# Mutations in an antibody Fv modelled against ribosomal protein bS20

The target was small ribosomal subunit protein bS20 from unclassified Candidatus Saccharibacteria.

Target sequence: MPNIKSAQKRMRQNTSRYRENLSAKRAMRQAIKDSYDAIATGQQQQAREHAKTAQKAIDKAVKKGVIKKNTAARKKSRLNRQLEQAFASTTKTKSTSGGSQKQTSGSKEREAGSKK

Starting Fv, numbered sequentially along each chain: VH: QVQLQQSDAELVKPGASVKISCKASGYTRTNLIFHWAKQKPEQGLEWIGYIFQQVDYLKYNEKFKGKATLTADKSSSTAYMQLNSLTSEDSAVYFCKRFYAKHWGQGTTLTVSS VL: DIQMTQSPASLSVSVGETVTITCRASENVKDNIAWYQQKQGKSPQLLVYAADKLADGVPSRFSGSGSGTQYSLKINSLQSEDFGSYYCQHNSPSGVTFGGGTRLEIK

Predicted structure:
């Protein structure tokens, strides 16, 4: 019966890894949601604090293999862009008011430089 | 600059559902968050919730969970609110607004015929 | 949940008078207060944000003040176009709360 005991051990390990991965995914999703709730209600300090927590949770999800590295980069870039759009208020409009700003600025990383 | 245009007034029967739209026009990168509010005749304003269109996150006032469903279509810059299981208590003017916007949408009057 | 108590509920005044409307929060809201004007049959319009900052295009006869749990909207030298309803609003990550409103009528 050694094959049955080995199969049962592998099944328990797979179940445990599935639960850990699900927990990491939920923690990431919650931290991102908390960031966006704070953005949506104008709470700049809380939004930046939650975004730091979300960044850590995204990186942890990559380490556990829950999401791919490219997916994590997109999530972090999107969060940072929304933070800057929400709280870089009136002076930011001069750069976006129909100005059709060219992309670029990968070096700034927050303003991934899309056309609009 | 950004203007919000809501769908026309609705007259509906009790028990029905209705879907109210709010279309943003005018260009802005901060035009991502739609809040909804309810106002019954000669009464105050109640916040229903928001939808963060670009990231599809939303939040409801607990009072409106199950009553209201918020959705958005990013390609048309339009937010939607569906109201279910309508009763006469749902007869009101419904507004959309963008966060920090000076002006709200014009309002959509909902009349539920009792 | 934060409760917002707005007073008075209604007020009859004449053109040229000065009015103060108050909004009291159940806890410190750290100046996260906005004031709106709503004329009959119209949508609300922002007057004041962040407790004391006038929105663009709002006449200087309007002013906001306060801190902590108590905030006020003051209207100096009322004009005929100022009659209508006024609402305070608090916002936090948990949501948005409106005051009960103040109806400002011609005496």
């Amino acid at each position: 019966m050694p094959n049955i005991k080995s199969a049962q051990k592998r099944m328990r390990q797979n179940t445990s890894r599935y639960r850990e991965n699900l927990s990491a995914k939920r923690a990431m999703r919650q931290a991102i949601k908390d960031s966006y709730d704070a953005i949506a209600t104008g709470q700049q300090q809380q939004a930046r604090e939650h975004a730091k927590t979300a960044q850590k949770a995204i990186d942890k999800a990559v380490k556990k293999g829950v999401i791919k590295k490219n997916t994590a980069a997109r999530k972090k870039s999107r969060l940072n862009r929304q933070l800057e759009q929400a709280f870089a208020s009136t002076t930011k409009t001069k750069s976006t008011s129909g100005g059709s700003q060219k992309q670029t600025s990968g070096s700034k990383e927050r303003e991934a430089g899309s056309k609009k | 600059q950004v203007q919000l245009q809501q769908s026309d007034a609705e007259l509906v029967k009790p028990g029905a559902s209705v879907k109210i739209s709010c279309k943003a026009s005018g260009y802005t990168r901060t035009n991502l968050i739609f809040h909804w509010a309810k106002q019954k005749p000669e009464q105050g304003l109640e916040w229903i919730g928001y939808i963060f269109q670009q990231v599809d996150y939303l939040k409801y006032n607990e009072k409106f969970k199950g009553k209201a469903t918020l959705t958005a279509d990013k390609s048309s810059s339009t937010a939607y609110m569906q109201l279910n299981s309508l009763t006469s208590e749902d007869s009101a003017v419904y507004f959309c607004k963008r966060f920090y916007a000076k002006h709200w949408g014009q309002g959509t009057t909902l009349t539920v015929s009792s | 949940d934060i409760q917002m108590t707005q007073s008075p509920a209604s007020l009859s005044v004449s053109v040229g008078e000065t009015v103060t409307i108050t909004c009291r929060a159940s806890e410190n809201v750290k100046d996260n207060i906005a004031w709106y004007q709503q004329k009959q049959g119209k949508s609300p319009q922002l007057l004041v944000y962040a407790a004391d900052k006038l929105a663009d295009g709002v006449p200087s006869r309007f002013s906001g003040s306060g801190s902590g749990t108590q905030y006020s909207l003051k209207i100096n030298s009322l004009q005929s176009e100022d009659f209508g309803s006024y609402y305070c609003q608090h916002n936090s990550p948990s949501g948005v709360t409106f005051g009960g409103g103040t109806r400002l009528e011609i005496k």

Binding was never measured, and all structures and outcomes below are computational predictions.

(1) The first mutant carried heavy-chain Arg29→Tyr + Tyr57→His and light-chain Asn32→Asp + Pro93→Leu. Heavy-chain Arg29 had contacted target Gln85 and Lys116, and Tyr57 target Lys33; light-chain Asn32 had grazed target Gln43, and Pro93 had met target Ala38, Gln43 and Gln46. Under these mutations, predicted affinity hardly moved, and the starting design remained the parent sequence. Tyr29, His57 and Asp32 hydrogen-bonded to target Arg110, Asp37 and Gln46, respectively, and Leu93 reached target Asp34 and His50, evidently without net benefit.

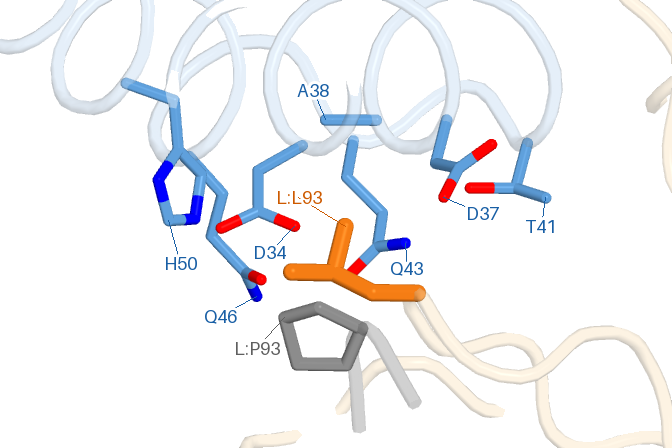
Light-chain Pro93→Leu near target Asp34, Ala38 and His50, with the old side chain gray, the new one orange and target residues blue. In every panel, a dashed line is a polar contact in that particular model; the text counts only contacts that most of the models share.

(2) Heavy-chain Phe52→Tyr + Tyr100→Ser accompanied light-chain Asn91→Thr. Phe52 had rested against target Tyr36, Ile39 and Gln82, Tyr100 had brushed target Gly42, and Asn91 had hydrogen-bonded to target Thr41 and Gln43. The modelled interface became neither clearly stronger nor weaker. Tyr52 preserved the ring contacts and bonded to target Gln82, whereas Thr91 lost the bond to the target Thr41 backbone and Ser100 made no lasting contact. Gains and losses may have cancelled.

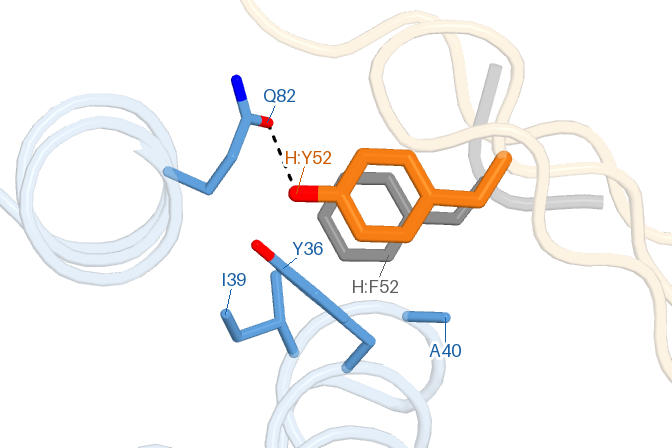
Heavy-chain Phe52→Tyr beside target Tyr36, Ile39 and Gln82.

(3) Heavy-chain Arg29→Phe + Asp56→Asn + Tyr57→His altered the contacts with target Gln85, Lys116 and Lys33; Asp56 had no stable partner. Put simply, the mutant was predicted to stick about as tightly as before. His57 again bonded to target Asp37, while Phe29 only skimmed target Glu111, suggesting that the arginine was dispensable or its loss compensated.

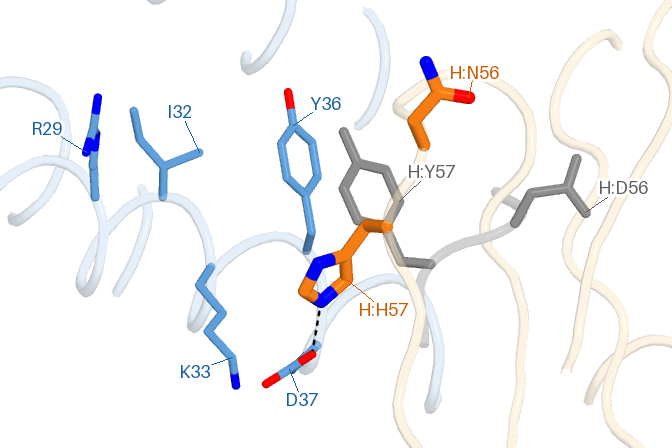
Heavy-chain Asp56→Asn + Tyr57→His near target Lys33, Tyr36 and Asp37.

(4) Heavy-chain Arg29→Thr + Phe99→Leu was combined with light-chain Asn32→Ala + Gly95→Tyr. Phe99, in CDR-H3, had covered target Thr41 and Gly42, where a helix ends; Gly95 had no regular contact. Affinity was estimated to be lower than that of the parent sequence. Leu99 retained only target Thr41, and neither Thr29 nor Tyr95 engaged the target. Losing the broad aromatic ring was a plausible cause, though not an isolated one.

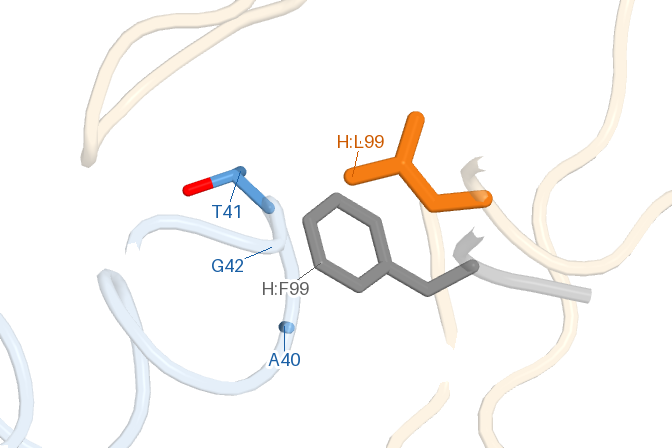
Heavy-chain Phe99→Leu beside target Ala40, Thr41 and Gly42.

(5) In heavy-chain Arg29→Asp + Leu32→Tyr + Lys59→Arg, the replaced lysine had formed a salt bridge with target Asp37, while Leu32 had no consistent partner. Predicted engagement with the target faded. Arg59 kept the bridge but lay near the similarly charged target Lys33, and Asp29 and Tyr32 made no sustained contact. Repulsion, or the uncompensated loss of the heavy-chain Arg29 contacts, may have contributed.

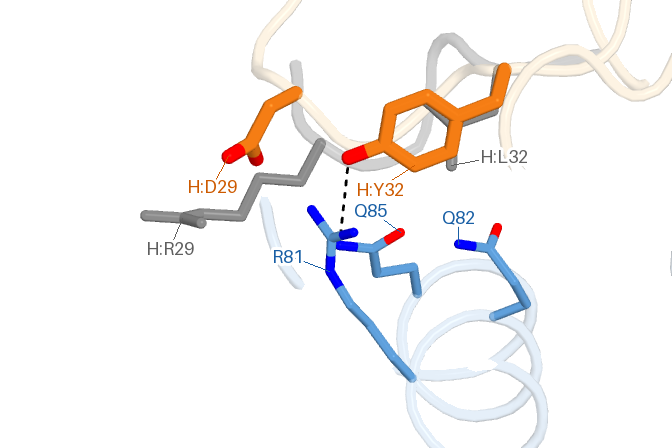
Heavy-chain Arg29→Asp + Leu32→Tyr with target Arg81, Gln82 and Gln85.

(6) Heavy-chain Tyr50→Asp + Phe52→Pro + Phe99→Thr came with light-chain Ser92→Gly. The three rings had lined the target from Tyr36 to Gly42, with Tyr50 hydrogen-bonded to target Asp37; the Ser92 backbone had bonded to target Thr41. Computed affinity moved sharply downward. The Fv could not be placed reliably, so new contacts were unknown. Removing so much aromatic surface probably undermined the interface.

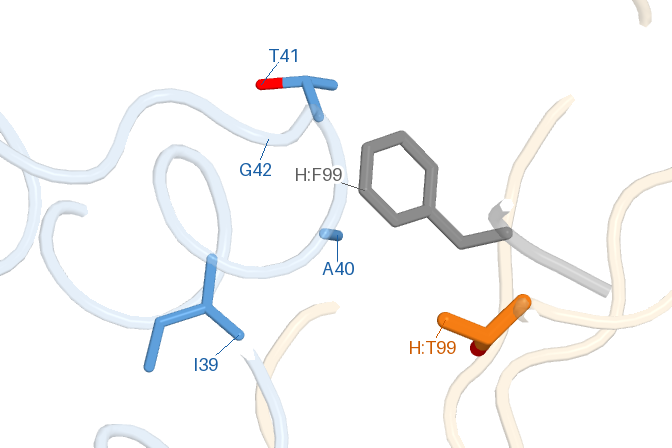
Heavy-chain Phe99→Thr, superimposed on the parent pose, near target Ala40, Thr41 and Gly42.

(7) Heavy-chain Asn31→Ile was paired with light-chain Asn91→Ser + Pro93→Leu. Asn31, in CDR-H1, had lacked a stable contact, whereas both CDR-L3 residues had met the target around Gln43. The interface was predicted to become stronger, and this mutant became the parent sequence. In a shifted pose, Ile31 lay against target Gln82, Gln85 and Ala86, Ser91 kept the bond to target Thr41, and Leu93 met target Asp34, Asp37 and His50. New nonpolar contact from Ile31 may have helped, since Leu93 had also appeared in the neutral first mutant.

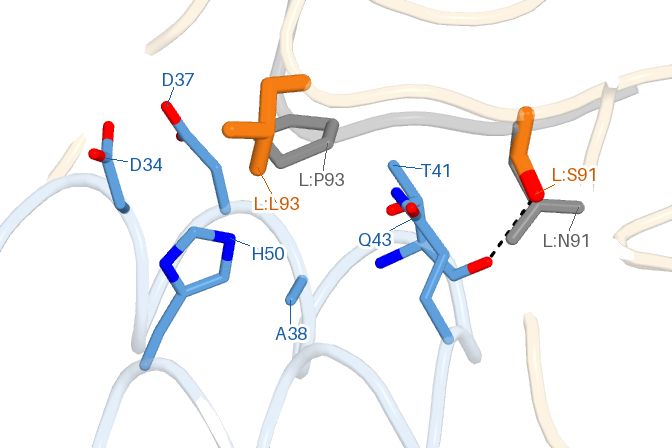
Light-chain Asn91→Ser + Pro93→Leu near target Asp34, Asp37, Thr41 and His50.

(8) Heavy-chain Phe52→Ile joined light-chain Asn32→Ile + Ser92→Gly + Leu93→Pro. Phe52 and Leu93 had held the contacts described above, while Asn32 had hydrogen-bonded to target Gln43 and Gln46, and Ser92 to target Gln43. In short, the mutant was expected to stick less tightly. Ile52 lost target Ile39 and Gln82, those light-chain hydrogen bonds disappeared, and Pro93 made only glancing contact. Losses on both chains probably added up.

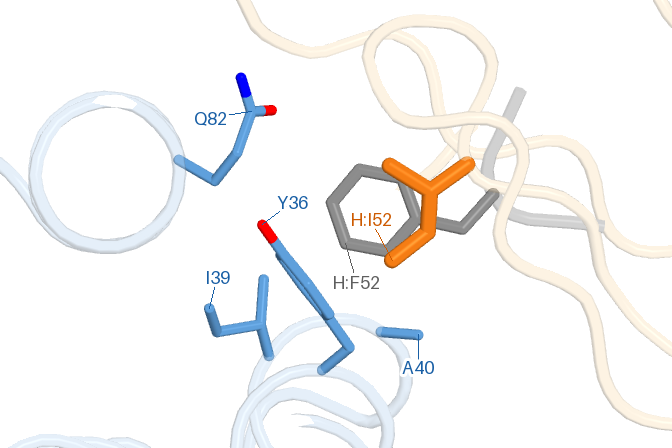
Heavy-chain Phe52→Ile with target Tyr36, Ile39, Ala40 and Gln82.

(9) Heavy-chain Tyr57→Phe was tested with light-chain Asn32→Arg + Ser92→His. Tyr57 had leaned on target Lys33, and the light-chain pair had bonded to target Gln43 and Gln46. Estimated affinity fell below that of the parent sequence. Phe57 added contacts with target Tyr36 and Asp37, but neither Arg32 nor His92 preserved the hydrogen bonds. These larger side chains may have fitted the glutamine patch poorly.

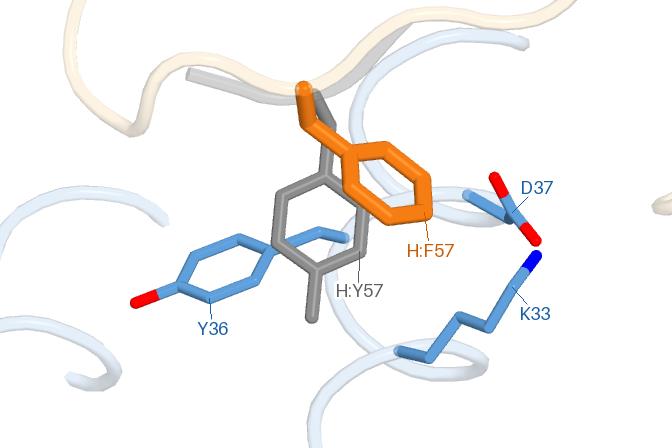
Heavy-chain Tyr57→Phe beside target Lys33, Tyr36 and Asp37.

(10) Heavy-chain Tyr57→His + Tyr100→Asn and light-chain Asn32→Asp replaced residues that had touched target Lys33, Gly42 and the Gln43/Gln46 pair, respectively. Modelled engagement remained roughly steady. His57 bonded to target Asp37, but Asn100 and Asp32 made only marginal contacts, and light-chain Ser91 lost its bond to target Thr41. The new bond perhaps offset those losses.

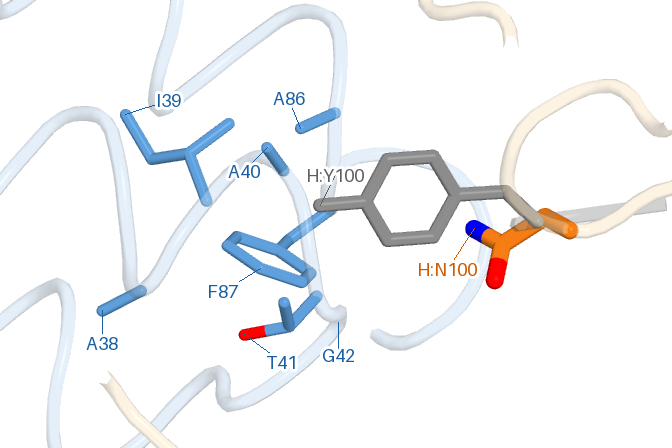
Heavy-chain Tyr100→Asn near target Gly42, Ala86 and Phe87.

(11) Heavy-chain Phe52→Tyr + Gln54→Asp + Tyr100→Asn accompanied light-chain Asn32→Asp. Gln54, the only position not previously varied, had bonded through its backbone to target Arg78. Under these mutations, predicted affinity stayed about level. Tyr52 and Asp54 engaged target Gln82, Asn100 reached target Lys115 and Lys116, and Asp32 bonded to target Gln46, while heavy-chain Phe99 left target Thr41. Contacts with the presumably flexible target terminus may have been worth little.

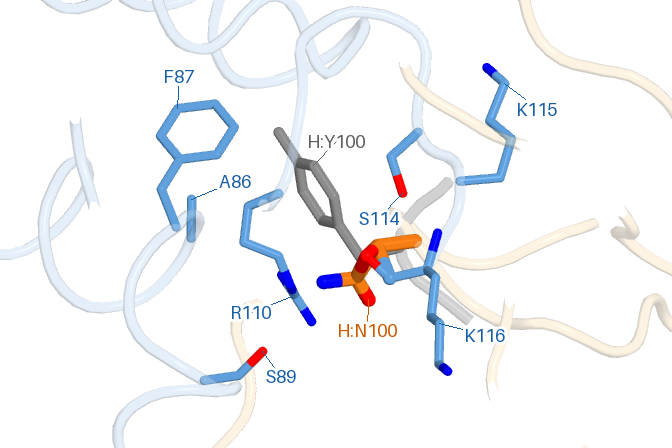
Heavy-chain Tyr100→Asn with target Ala86, Lys115 and Lys116.

(12) Heavy-chain Gln54→Asn + Tyr57→His + Tyr100→Gly changed the partners of target Arg78, Lys33 and Gly42, respectively. The computed interface became stronger, and the mutant was adopted as the parent sequence. Asn54 met target Gln82, His57 bonded to target Asp37, and Gly100 had no persistent contact. Heavy-chain Phe99 moved from target Thr41 and Gly42 to Ala40 and Ala86. Glycine may have freed CDR-H3 to reposition this ring, although no mutant isolated that effect.

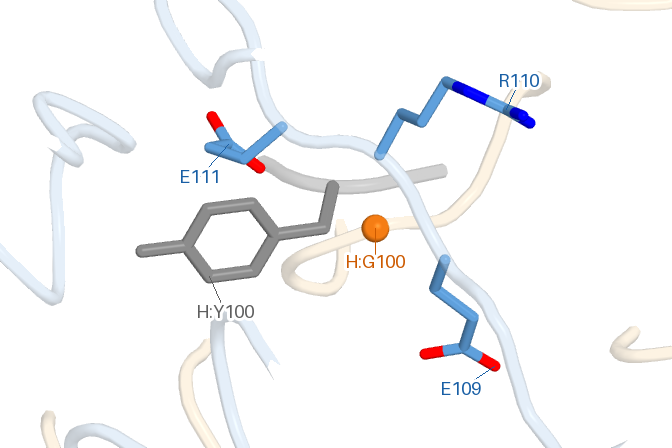
Heavy-chain Tyr100→Gly with target Glu109, Arg110 and Glu111.

(13) Heavy-chain Thr30→Pro + Tyr50→Phe + Lys102→Asn was combined with light-chain Val96→Trp. Thr30 and Tyr50 had hydrogen-bonded to target Gln85 and Asp37, respectively; Val96 had grazed target Thr41, and Lys102 had no steady partner. Put simply, this mutant was predicted to stick more tightly, and it became the parent sequence. Phe50 and Trp96 both pressed against target Thr41, Pro30 rested on target Gln85, and Asn102 stayed unengaged. Aromatic enclosure of the threonine plausibly outweighed the lost bonds, particularly as target Asp37 had other partners.

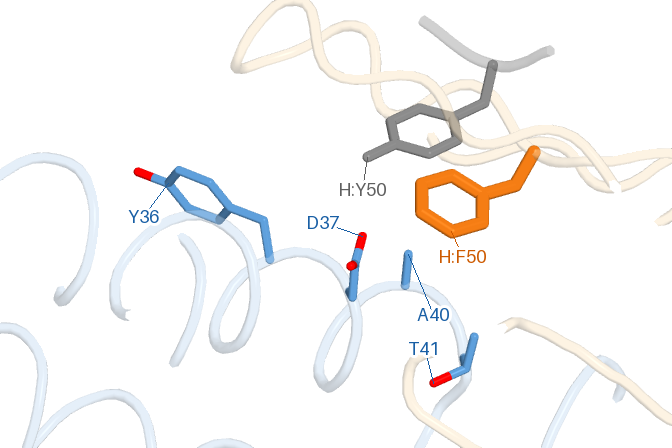
Heavy-chain Tyr50→Phe beside target Asp37, Ala40 and Thr41.

(14) Heavy-chain Phe52→Ile + Gly100→Asn came with light-chain Ser92→Thr. Phe52 had spanned target Tyr36, Ile39 and Gln82, Gly100 had been free of lasting contacts, and Ser92 had bonded to target Gln43. Affinity was estimated to be lower than the parent's. Asn100 and Thr92 bonded to target Ala86 and Thr41, respectively, but Ile52 again lost target Ile39 and Gln82. A branched aliphatic side chain seemed unable to bridge the two helices as the ring had.

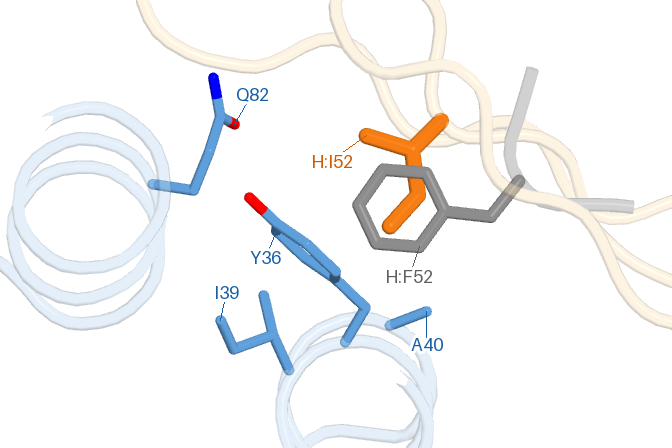
Heavy-chain Phe52→Ile near target Tyr36, Ile39, Ala40 and Gln82.

(15) Heavy-chain Phe50→Leu + Phe99→Thr joined light-chain Ala34→Ser. Phe50 had covered target Ala40 and Thr41, and Phe99 target Ala86 and Phe87; Ala34 had no stable contact. Predicted engagement faded markedly. Leu50 lost target Thr41, Thr99 moved to target Ala40 and bonded to its backbone, and CDR-H1 lost contacts with target Gln85 and Ala86. The smaller side chains apparently could not replace the rings' surface.

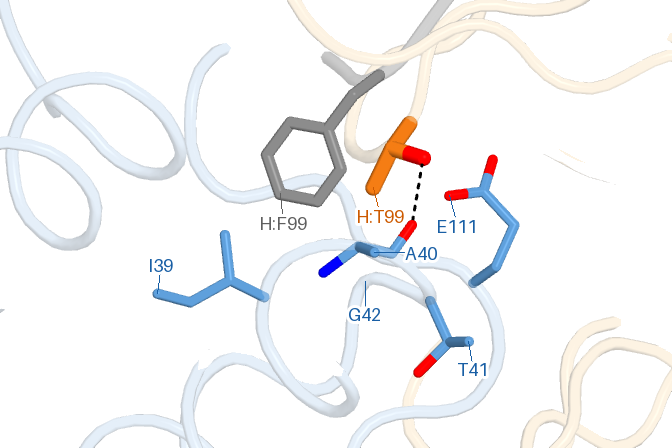
Heavy-chain Phe99→Thr with target Ile39, Ala40, Thr41 and Gly42.

(16) Heavy-chain Pro30→Gly + Phe50→Tyr + Phe99→Leu altered the same two rings and the proline that had touched target Gln85. Under these mutations, computed affinity moved downward. Tyr50 regained its bond to target Asp37, but Gly30 scarcely reached target Gln85, and Leu99 exchanged target Ala86 and Phe87 for Ala40. The restored bond probably could not make up for the reduced packing.

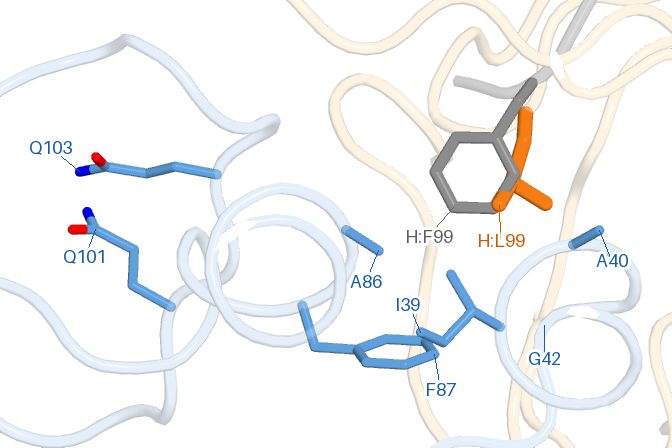
Heavy-chain Phe99→Leu near target Ala40, Ala86 and Phe87.

The best design was mutant 13, which had a confidently modelled interface and was predicted to bind far better than the starting Fv. It carried heavy-chain Thr30→Pro + Asn31→Ile + Tyr50→Phe + Gln54→Asn + Tyr57→His + Tyr100→Gly + Lys102→Asn and light-chain Asn91→Ser + Pro93→Leu + Val96→Trp.

Final sequence: VH: QVQLQQSDAELVKPGASVKISCKASGYTRPILIFHWAKQKPEQGLEWIGFIFQNVDHLKYNEKFKGKATLTADKSSSTAYMQLNSLTSEDSAVYFCKRFGANHWGQGTTLTVSS VL: DIQMTQSPASLSVSVGETVTITCRASENVKDNIAWYQQKQGKSPQLLVYAADKLADGVPSRFSGSGSGTQYSLKINSLQSEDFGSYYCQHSSLSGWTFGGGTRLEIK

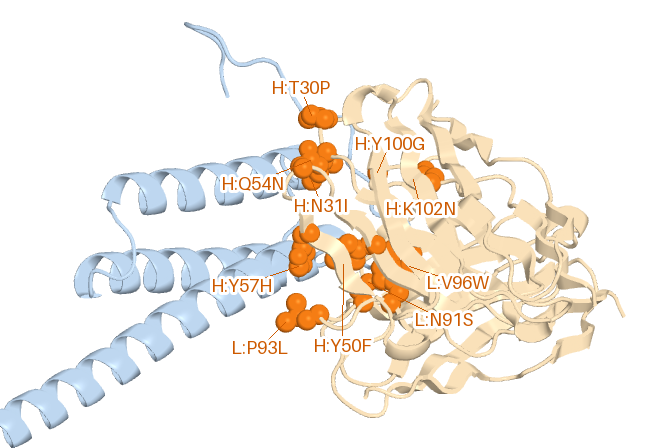
The final complex, with the target pale blue, the Fv pale orange and side chains that differ from the start as orange spheres.

The predictions favored an aromatic core on the target helices: heavy-chain Phe50 and light-chain Trp96 around target Thr41, heavy-chain Phe52 across target Tyr36, Ile39 and Gln82, and heavy-chain Phe99 on target Ala86 and Phe87. Tyrosine appeared tolerable at heavy-chain position 52. Around this core they favored nonpolar heavy-chain Pro30 and Ile31 and light-chain Leu93, together with flexible heavy-chain Gly100. Heavy-chain His57 and Lys59 supplied a hydrogen bond and a positive charge for target Asp37, and heavy-chain His35, never varied, bonded to the target Ala40 backbone. Small polar light-chain Asn32, Ser91 and Ser92 suited target Thr41, Gln43 and Gln46.

The predictions disfavored every mutant that removed a ring at heavy-chain position 50, 52 or 99 or replaced light-chain Ser92, even where new hydrogen bonds formed. Because mutations always came in groups, these preferences for individual positions remained inferences.